Antibody edits at the KH domain of ribosomal protein uS3

The starting design is an antibody Fv that rests against strands and helices of the KH type-2 domain of Pseudomonas aeruginosa small ribosomal subunit protein uS3. All structures and effects on binding here are computed predictions, not measurements.

Target: VREYLQDKLKSASVSRIDIHRPAQTARITIHTARPGIVIGKKGEDVEKLRQDLTKQMGVPVHINIEEIR

Starting design: VH: QVQLVESGGGVVRPGRSLRLSCAASGFTFGLYGMNWVRQAPGKGLEWVAYIQWNDSNTYYRDSVKGRFTISRDDSKNTLYLQMNSLRTEDTAVYYCARQKLHQFNFRPYPGMLGVWGLGTTVTVSS VL: DIVMTQSPLSLSVTPGEPASISCRSSQSLVDSRGNTFMDWYLQKPGHSPQLLIYLVSFRHSGVPDRFSGSGSGTEYTLKISRVEAEDVGVYYCMQGNQYSATFGQGTKLEIK

The two are predicted to dock like this:
Amino acid sequence: VREYLQDKLKSASVSRIDIHRPAQTARITIHTARPGIVIGKKGEDVEKLRQDLTKQMGVPVHINIEEIR
Amino acid sequence: QVQLVESGGGVVRPGRSLRLSCAASGFTFGLYGMNWVRQAPGKGLEWVAYIQWNDSNTYYRDSVKGRFTISRDDSKNTLYLQMNSLRTEDTAVYYCARQKLHQFNFRPYPGMLGVWGLGTTVTVSS
Amino acid sequence: DIVMTQSPLSLSVTPGEPASISCRSSQSLVDSRGNTFMDWYLQKPGHSPQLLIYLVSFRHSGVPDRFSGSGSGTEYTLKISRVEAEDVGVYYCMQGNQYSATFGQGTKLEIK
């Protein structure tokens, strides 16, 4: 999962990816200087990322984005 | 650092208008949903209004609908609350609050208010 | 509108002891997709509110793990496993289901 995210988000200047698996779910926090690239136009890229990760991980996925400067 | 600074509060008589501003810094303002939340003296928190990122949709508590207008100017990193036809029950501290960036916040879900300003005081009295 | 009712409205806790605050909604907060948009906030004396928990059980950044949230349907609970002096203030639940938000009336936590 981490390698997939690192490859997918190369252009977003990601500094850290936190993965936490509480109670049959997954919480992923992406720390990035370029949150707009992760989110995409009208949020479409982050929603596709959520869907793809849900399939990969087999549990509901929650994506948080932490903007860094 | 991330900062929200409200201004524009004051003392006014019922029926008058005020415009609140919330100046944002330290983050990419246009990507975040924004809220106004108020607190009457000695009382609890009360949600007032929400505006989605990308400025397209606004939502209000019933008691202010038609009187208050939330808006944003992403080029100025500023959130606004135009308050018309003010009533004594609108007396409160008004907080500006920023949502987290979460996949649900790109849909019309107010909440997840991760950053708050210090508030500006509005007093409506005769 | 969805009404959020907190209990107790105040509590006094000995440092190091647990505390529990409940929040009841007037209707189920679970949407048709199974999502529950329910937050907990703390307002320390003289300060702005701060987010503690979102989506029922997810801790916001920087919130100590002694805070936990749980619940489903119309019943939700915030627990503090060991209360510290810095935990004093007023706790609010808030539902943020589509189009609107509603806070509970608040629960004041004091140190005994």

HC and LC mark the antibody's heavy and light chains, each numbered sequentially. CDR-H3 runs along target H62 to I65, with HC L101 and Q103 making backbone hydrogen bonds. CDR-H1 reaches target P35 and E67, CDR-H2 meets target K42 and G43, and CDR-L2 lies beside target R27 and H62. This design is the first parent sequence.

What happens with HC Q103E and LC F58S? The glutamine lies against target R50 and H62 and bonds to the V61 and I63 backbone; the phenylalanine touches target H62. The modelled interface deteriorates, so the parent sequence stays. HC E103 keeps bonding to target I63 but loses V61, while LC S58 turns to target R27. Partly burying a charge or losing the aromatic ring could be responsible.

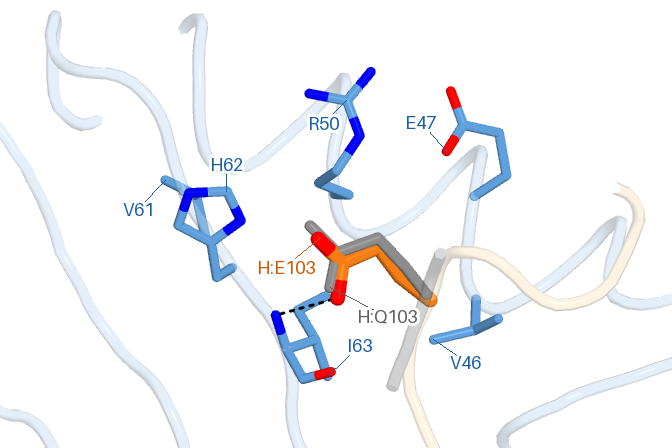
HC Q103E near target R50, H62 and I63, with the old side chain gray, the new one orange and target residues blue. Each close-up shows one of several predicted models, with close polar atoms joined by dashes; the text goes by what most predictions agree on, which may be fewer bonds.

How do HC H102G and LC F58L fare, when both old rings touch target H62 and the histidine also meets target N64? The modelled interface is about the same, and neither edit is kept. Glycine only grazes the strand, and leucine settles against target R27. New hydrogen bonds from HC Q1 to target R69 may offset the losses.

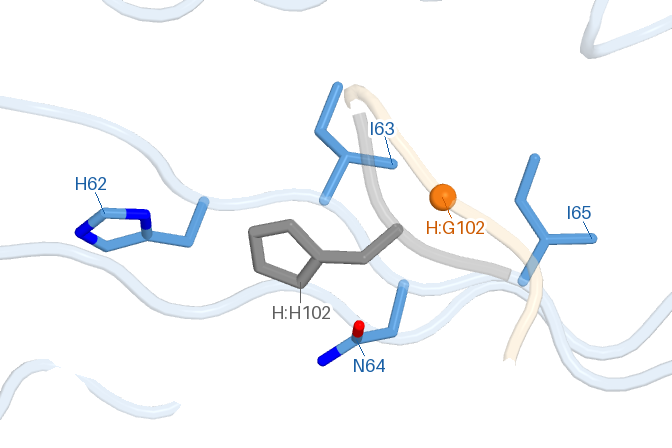
HC H102G beside target H62 to I65.

What if HC F27R replaces a CDR-H1 residue that brushes target E67, while HC Q103W replaces the glutamine beside target R50 and H62? Little changes in the modelled interface's quality, and the mutant is set aside. The pose shifts, with tryptophan against target I39, K42 and G43 and arginine lacking a steady partner. New packing probably balances the glutamine's lost hydrogen bonds.

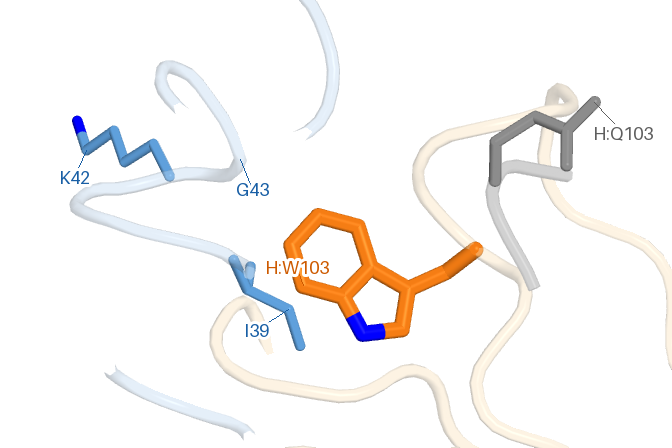
HC Q103W near target I39, K42 and G43, with the old binder laid onto the new pose.

What comes of HC H102N and Q103L, which replace neighbours along target V61 to N64? The modelled interface holds level, leaving the parent sequence in place. Asparagine makes no lasting contact, while leucine reaches the nonpolar target residues I39, V46 and I65. That burial may be cancelled by lost backbone bonds, including the one from HC L101 to target I65.

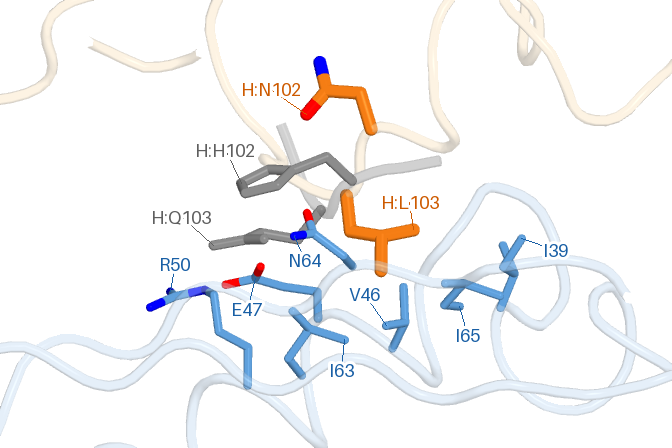
HC Q103L and H102N near target I39, V46 and I63 to I65.

HC K100 forms a salt bridge with target E66 but sits near the positive target R27. What follows from HC K100L together with HC H102N, beside target H62 and N64? The modelled interface improves slightly, and this mutant becomes the parent sequence. Leucine has no steady contact, and asparagine touches target H62. Relief of charge repulsion plausibly outweighs the lost salt bridge, though neither edit is tested alone.

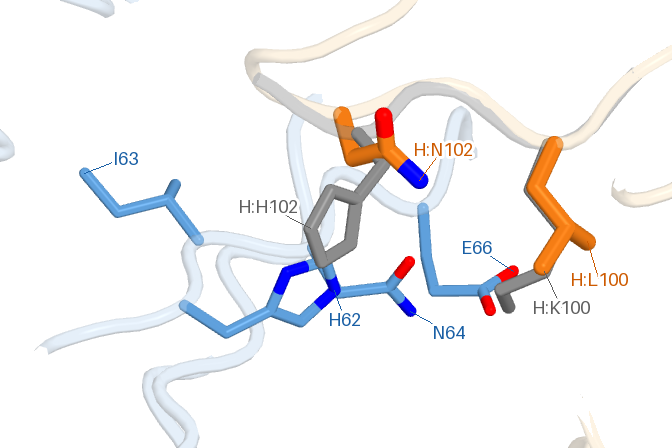
HC H102N and K100L near target H62, N64 and E66.

How does the new parent sequence respond to HC L31V, at target P35 and G36, plus HC Q103F, at target R50 and H62? Its modelled interface deteriorates, and both edits are dropped. Valine touches target P35 and I39; phenylalanine covers target I39, V46 and I65 and makes a backbone bond with I63. These reasonable-looking contacts do not explain the result.

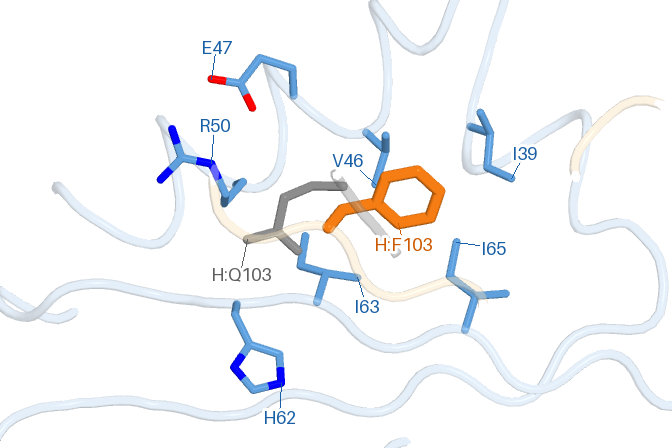
HC Q103F among target I39, V46, R50 and I65.

And if that same HC Q103F comes with HC N102H, replacing the asparagine against target H62? The modelled interface improves greatly, and both edits carry forward. Phenylalanine again covers target I39, V46 and I65, histidine contacts and hydrogen-bonds to target H62 and N64, and HC F104 gains target P60 and V61. Hydrophobic burial and polar pairing seem to work together, although the previous mutant may instead have suffered from its valine.

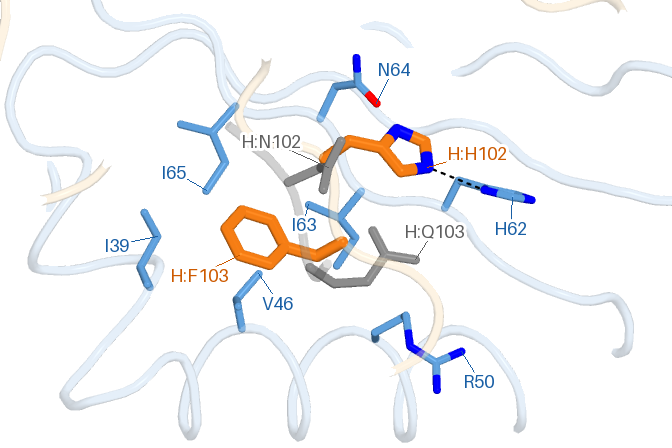
HC Q103F and N102H with target I39, V46, H62, N64 and I65.

What do HC N54F in CDR-H2 and HC L100I do, where the old residues merely skim target K42 and N64, respectively? The modelled interface improves a little, making this the parent sequence. Phenylalanine now rests on target K42, while isoleucine stays marginal. A ring against the lysine's hydrocarbon stem is the likelier contributor, but the edits are not separated.

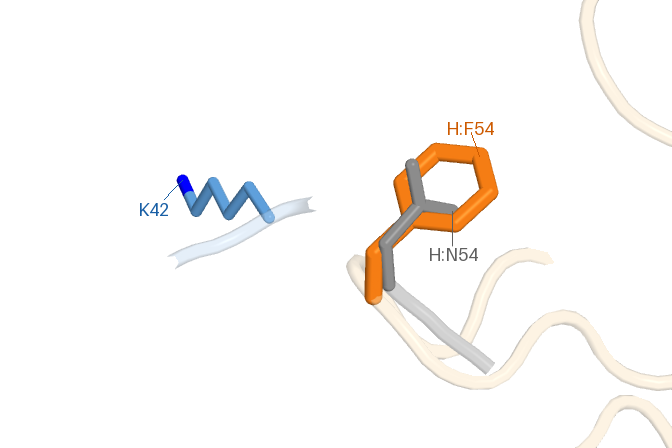
HC N54F beside target K42.

HC W53 covers target I39, K42 and G43, and HC F104 covers target P60 to H62. What is the effect of HC W53L with F104P? The modelled interface neither improves nor deteriorates appreciably, so the parent sequence stands. Leucine loses touch, but HC F54 spreads onto target I39 and G43, perhaps compensating. Proline finds target R50 and H62.

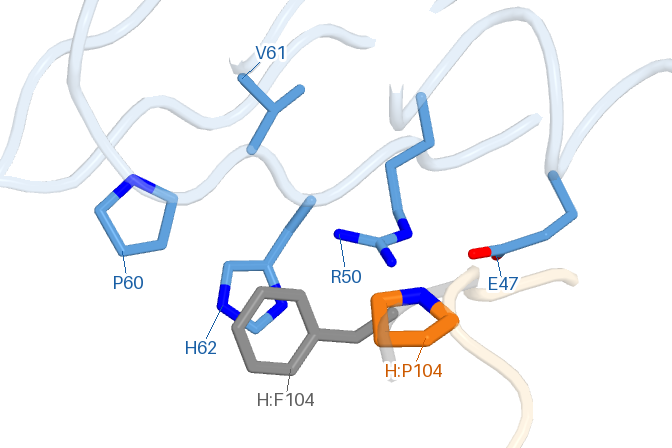
HC F104P near target R50 and P60 to H62.

What about replacing that same tryptophan through HC W53A, while HC H102N swaps the histidine bonded to target H62 and N64? Here the modelled interface deteriorates, and the mutant is discarded. Alanine makes no steady contact, asparagine holds only target N64, and HC F104 leaves target P60 and V61. Asparagine is tolerated in earlier mutants, so histidine may matter chiefly beside HC F103; the lost tryptophan could also contribute.

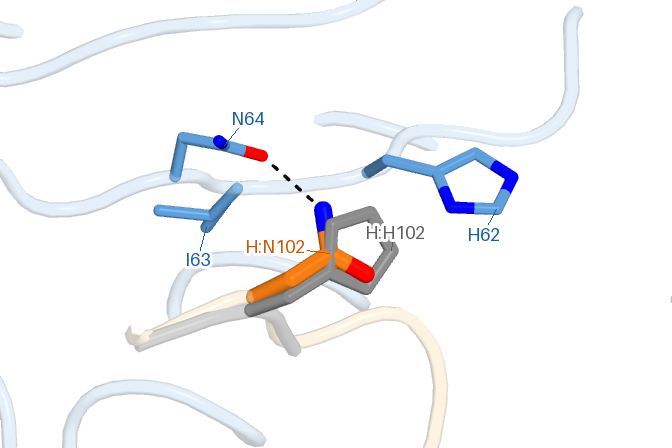
HC H102N beside target H62, I63 and N64.

Where do HC F103L and LC F58L lead, given that the first ring covers target I39, V46 and I65 and the second target R27 and H62? The modelled interface deteriorates sharply, and neither edit survives. HC L103 keeps its backbone bond but moves to target R50, H62 and I63, while LC L58 retains target H62. Since LC F58L appears earlier in a neutral mutant, losing the ring at HC 103 is the likelier cause.

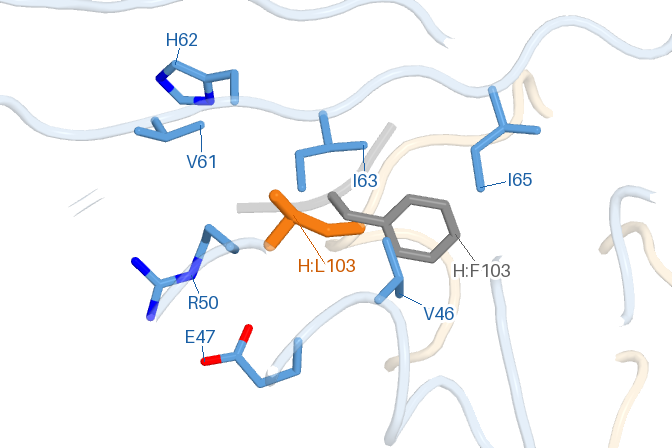
HC F103L among target V46, R50, H62, I63 and I65.

What results from HC N105W and LC S61I, at positions that lightly touch target R50 and E66, respectively? The modelled interface comes out much the same, and the parent sequence is retained. Tryptophan still only skims target R50, while isoleucine leans on target E66. Nonpolar bulk probably gains little beside these charged residues.

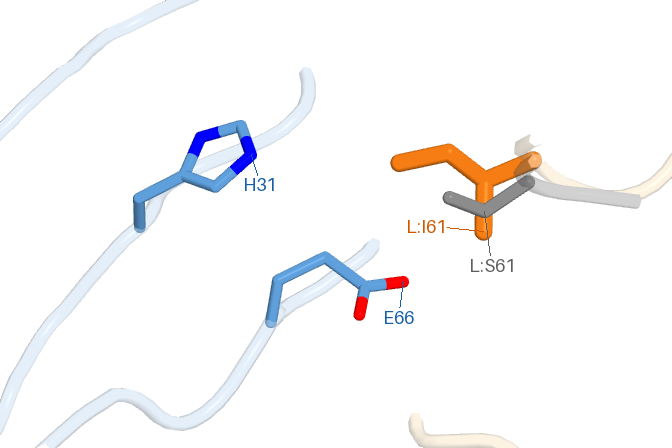
LC S61I near target H31 and E66.

How does a mutant with HC F104T and LC R59A compare, replacing the ring on target P60 to H62 and an arginine just reaching target R27? Its modelled interface is on a par with that of the parent sequence, which stays. Threonine bonds to target R50 and alanine to target R27, each through its own backbone, suggesting that neither old side chain is essential.

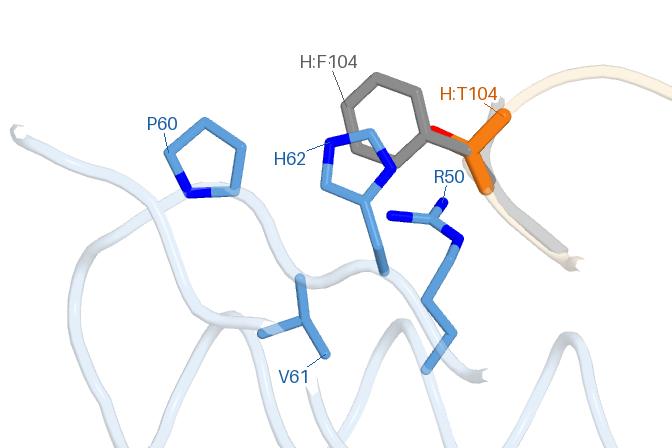
HC F104T near target R50 and P60 to H62.

HC T28 and Y32 in CDR-H1 both hydrogen-bond to target E67. What happens with HC T28N and Y32S? The modelled interface deteriorates, and the edits are left behind. Asparagine keeps only the backbone bond, and serine has no steady contact. HC R98 gains a salt bridge to target E67, apparently too little to replace the well-placed hydroxyl groups.

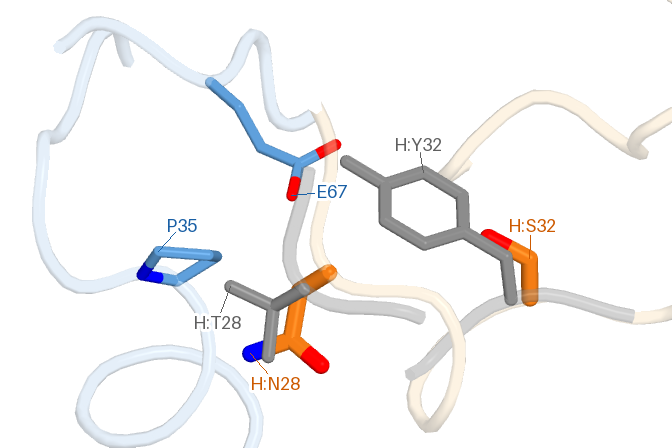
HC T28N and Y32S near target P35 and E67.

What do LC F37I, at a CDR-L1 position without steady target contact, and LC F58L, against target R27 and H62, bring? The modelled interface is essentially as good as before, and neither is adopted. Isoleucine remains out of contact, and leucine keeps target R27 alone. This again suggests that the LC 58 ring is dispensable.

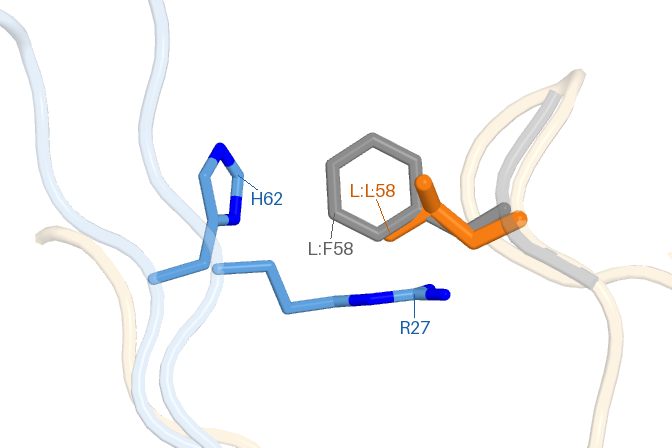
LC F58L beside target R27 and H62.

The best design overall carries HC N54F, K100I and Q103F, with HC H102 restored. Its modelled interface is confidently predicted and greatly improved over the start.

Final design: VH: QVQLVESGGGVVRPGRSLRLSCAASGFTFGLYGMNWVRQAPGKGLEWVAYIQWFDSNTYYRDSVKGRFTISRDDSKNTLYLQMNSLRTEDTAVYYCARQILHFFNFRPYPGMLGVWGLGTTVTVSS VL: DIVMTQSPLSLSVTPGEPASISCRSSQSLVDSRGNTFMDWYLQKPGHSPQLLIYLVSFRHSGVPDRFSGSGSGTEYTLKISRVEAEDVGVYYCMQGNQYSATFGQGTKLEIK

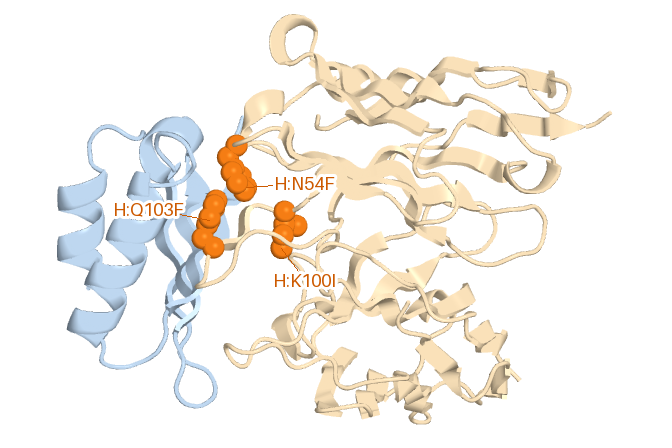
The whole final complex, with the target pale blue, the binder pale orange and side chains that differ from the start as orange spheres.

For this target, the predictions favor a CDR-H3 whose backbone pairs with target I63 and I65, with phenylalanine at HC 103 over target I39, V46 and I65 and histidine at HC 102 bonding to target H62 and N64. They also favor HC T28 and Y32 as hydrogen-bond donors to target E67 and, more tentatively, aromatic CDR-H2 residues at target K42 and an uncharged aliphatic residue at HC 100. HC 104 and 105 appear tolerant, and LC 58 accepts leucine. With the caution that the edits come in pairs, the predictions argue against glutamate at HC 103, shrinking its ring to leucine, removing HC W53 and H102 together, or giving up the side-chain bonds to target E67.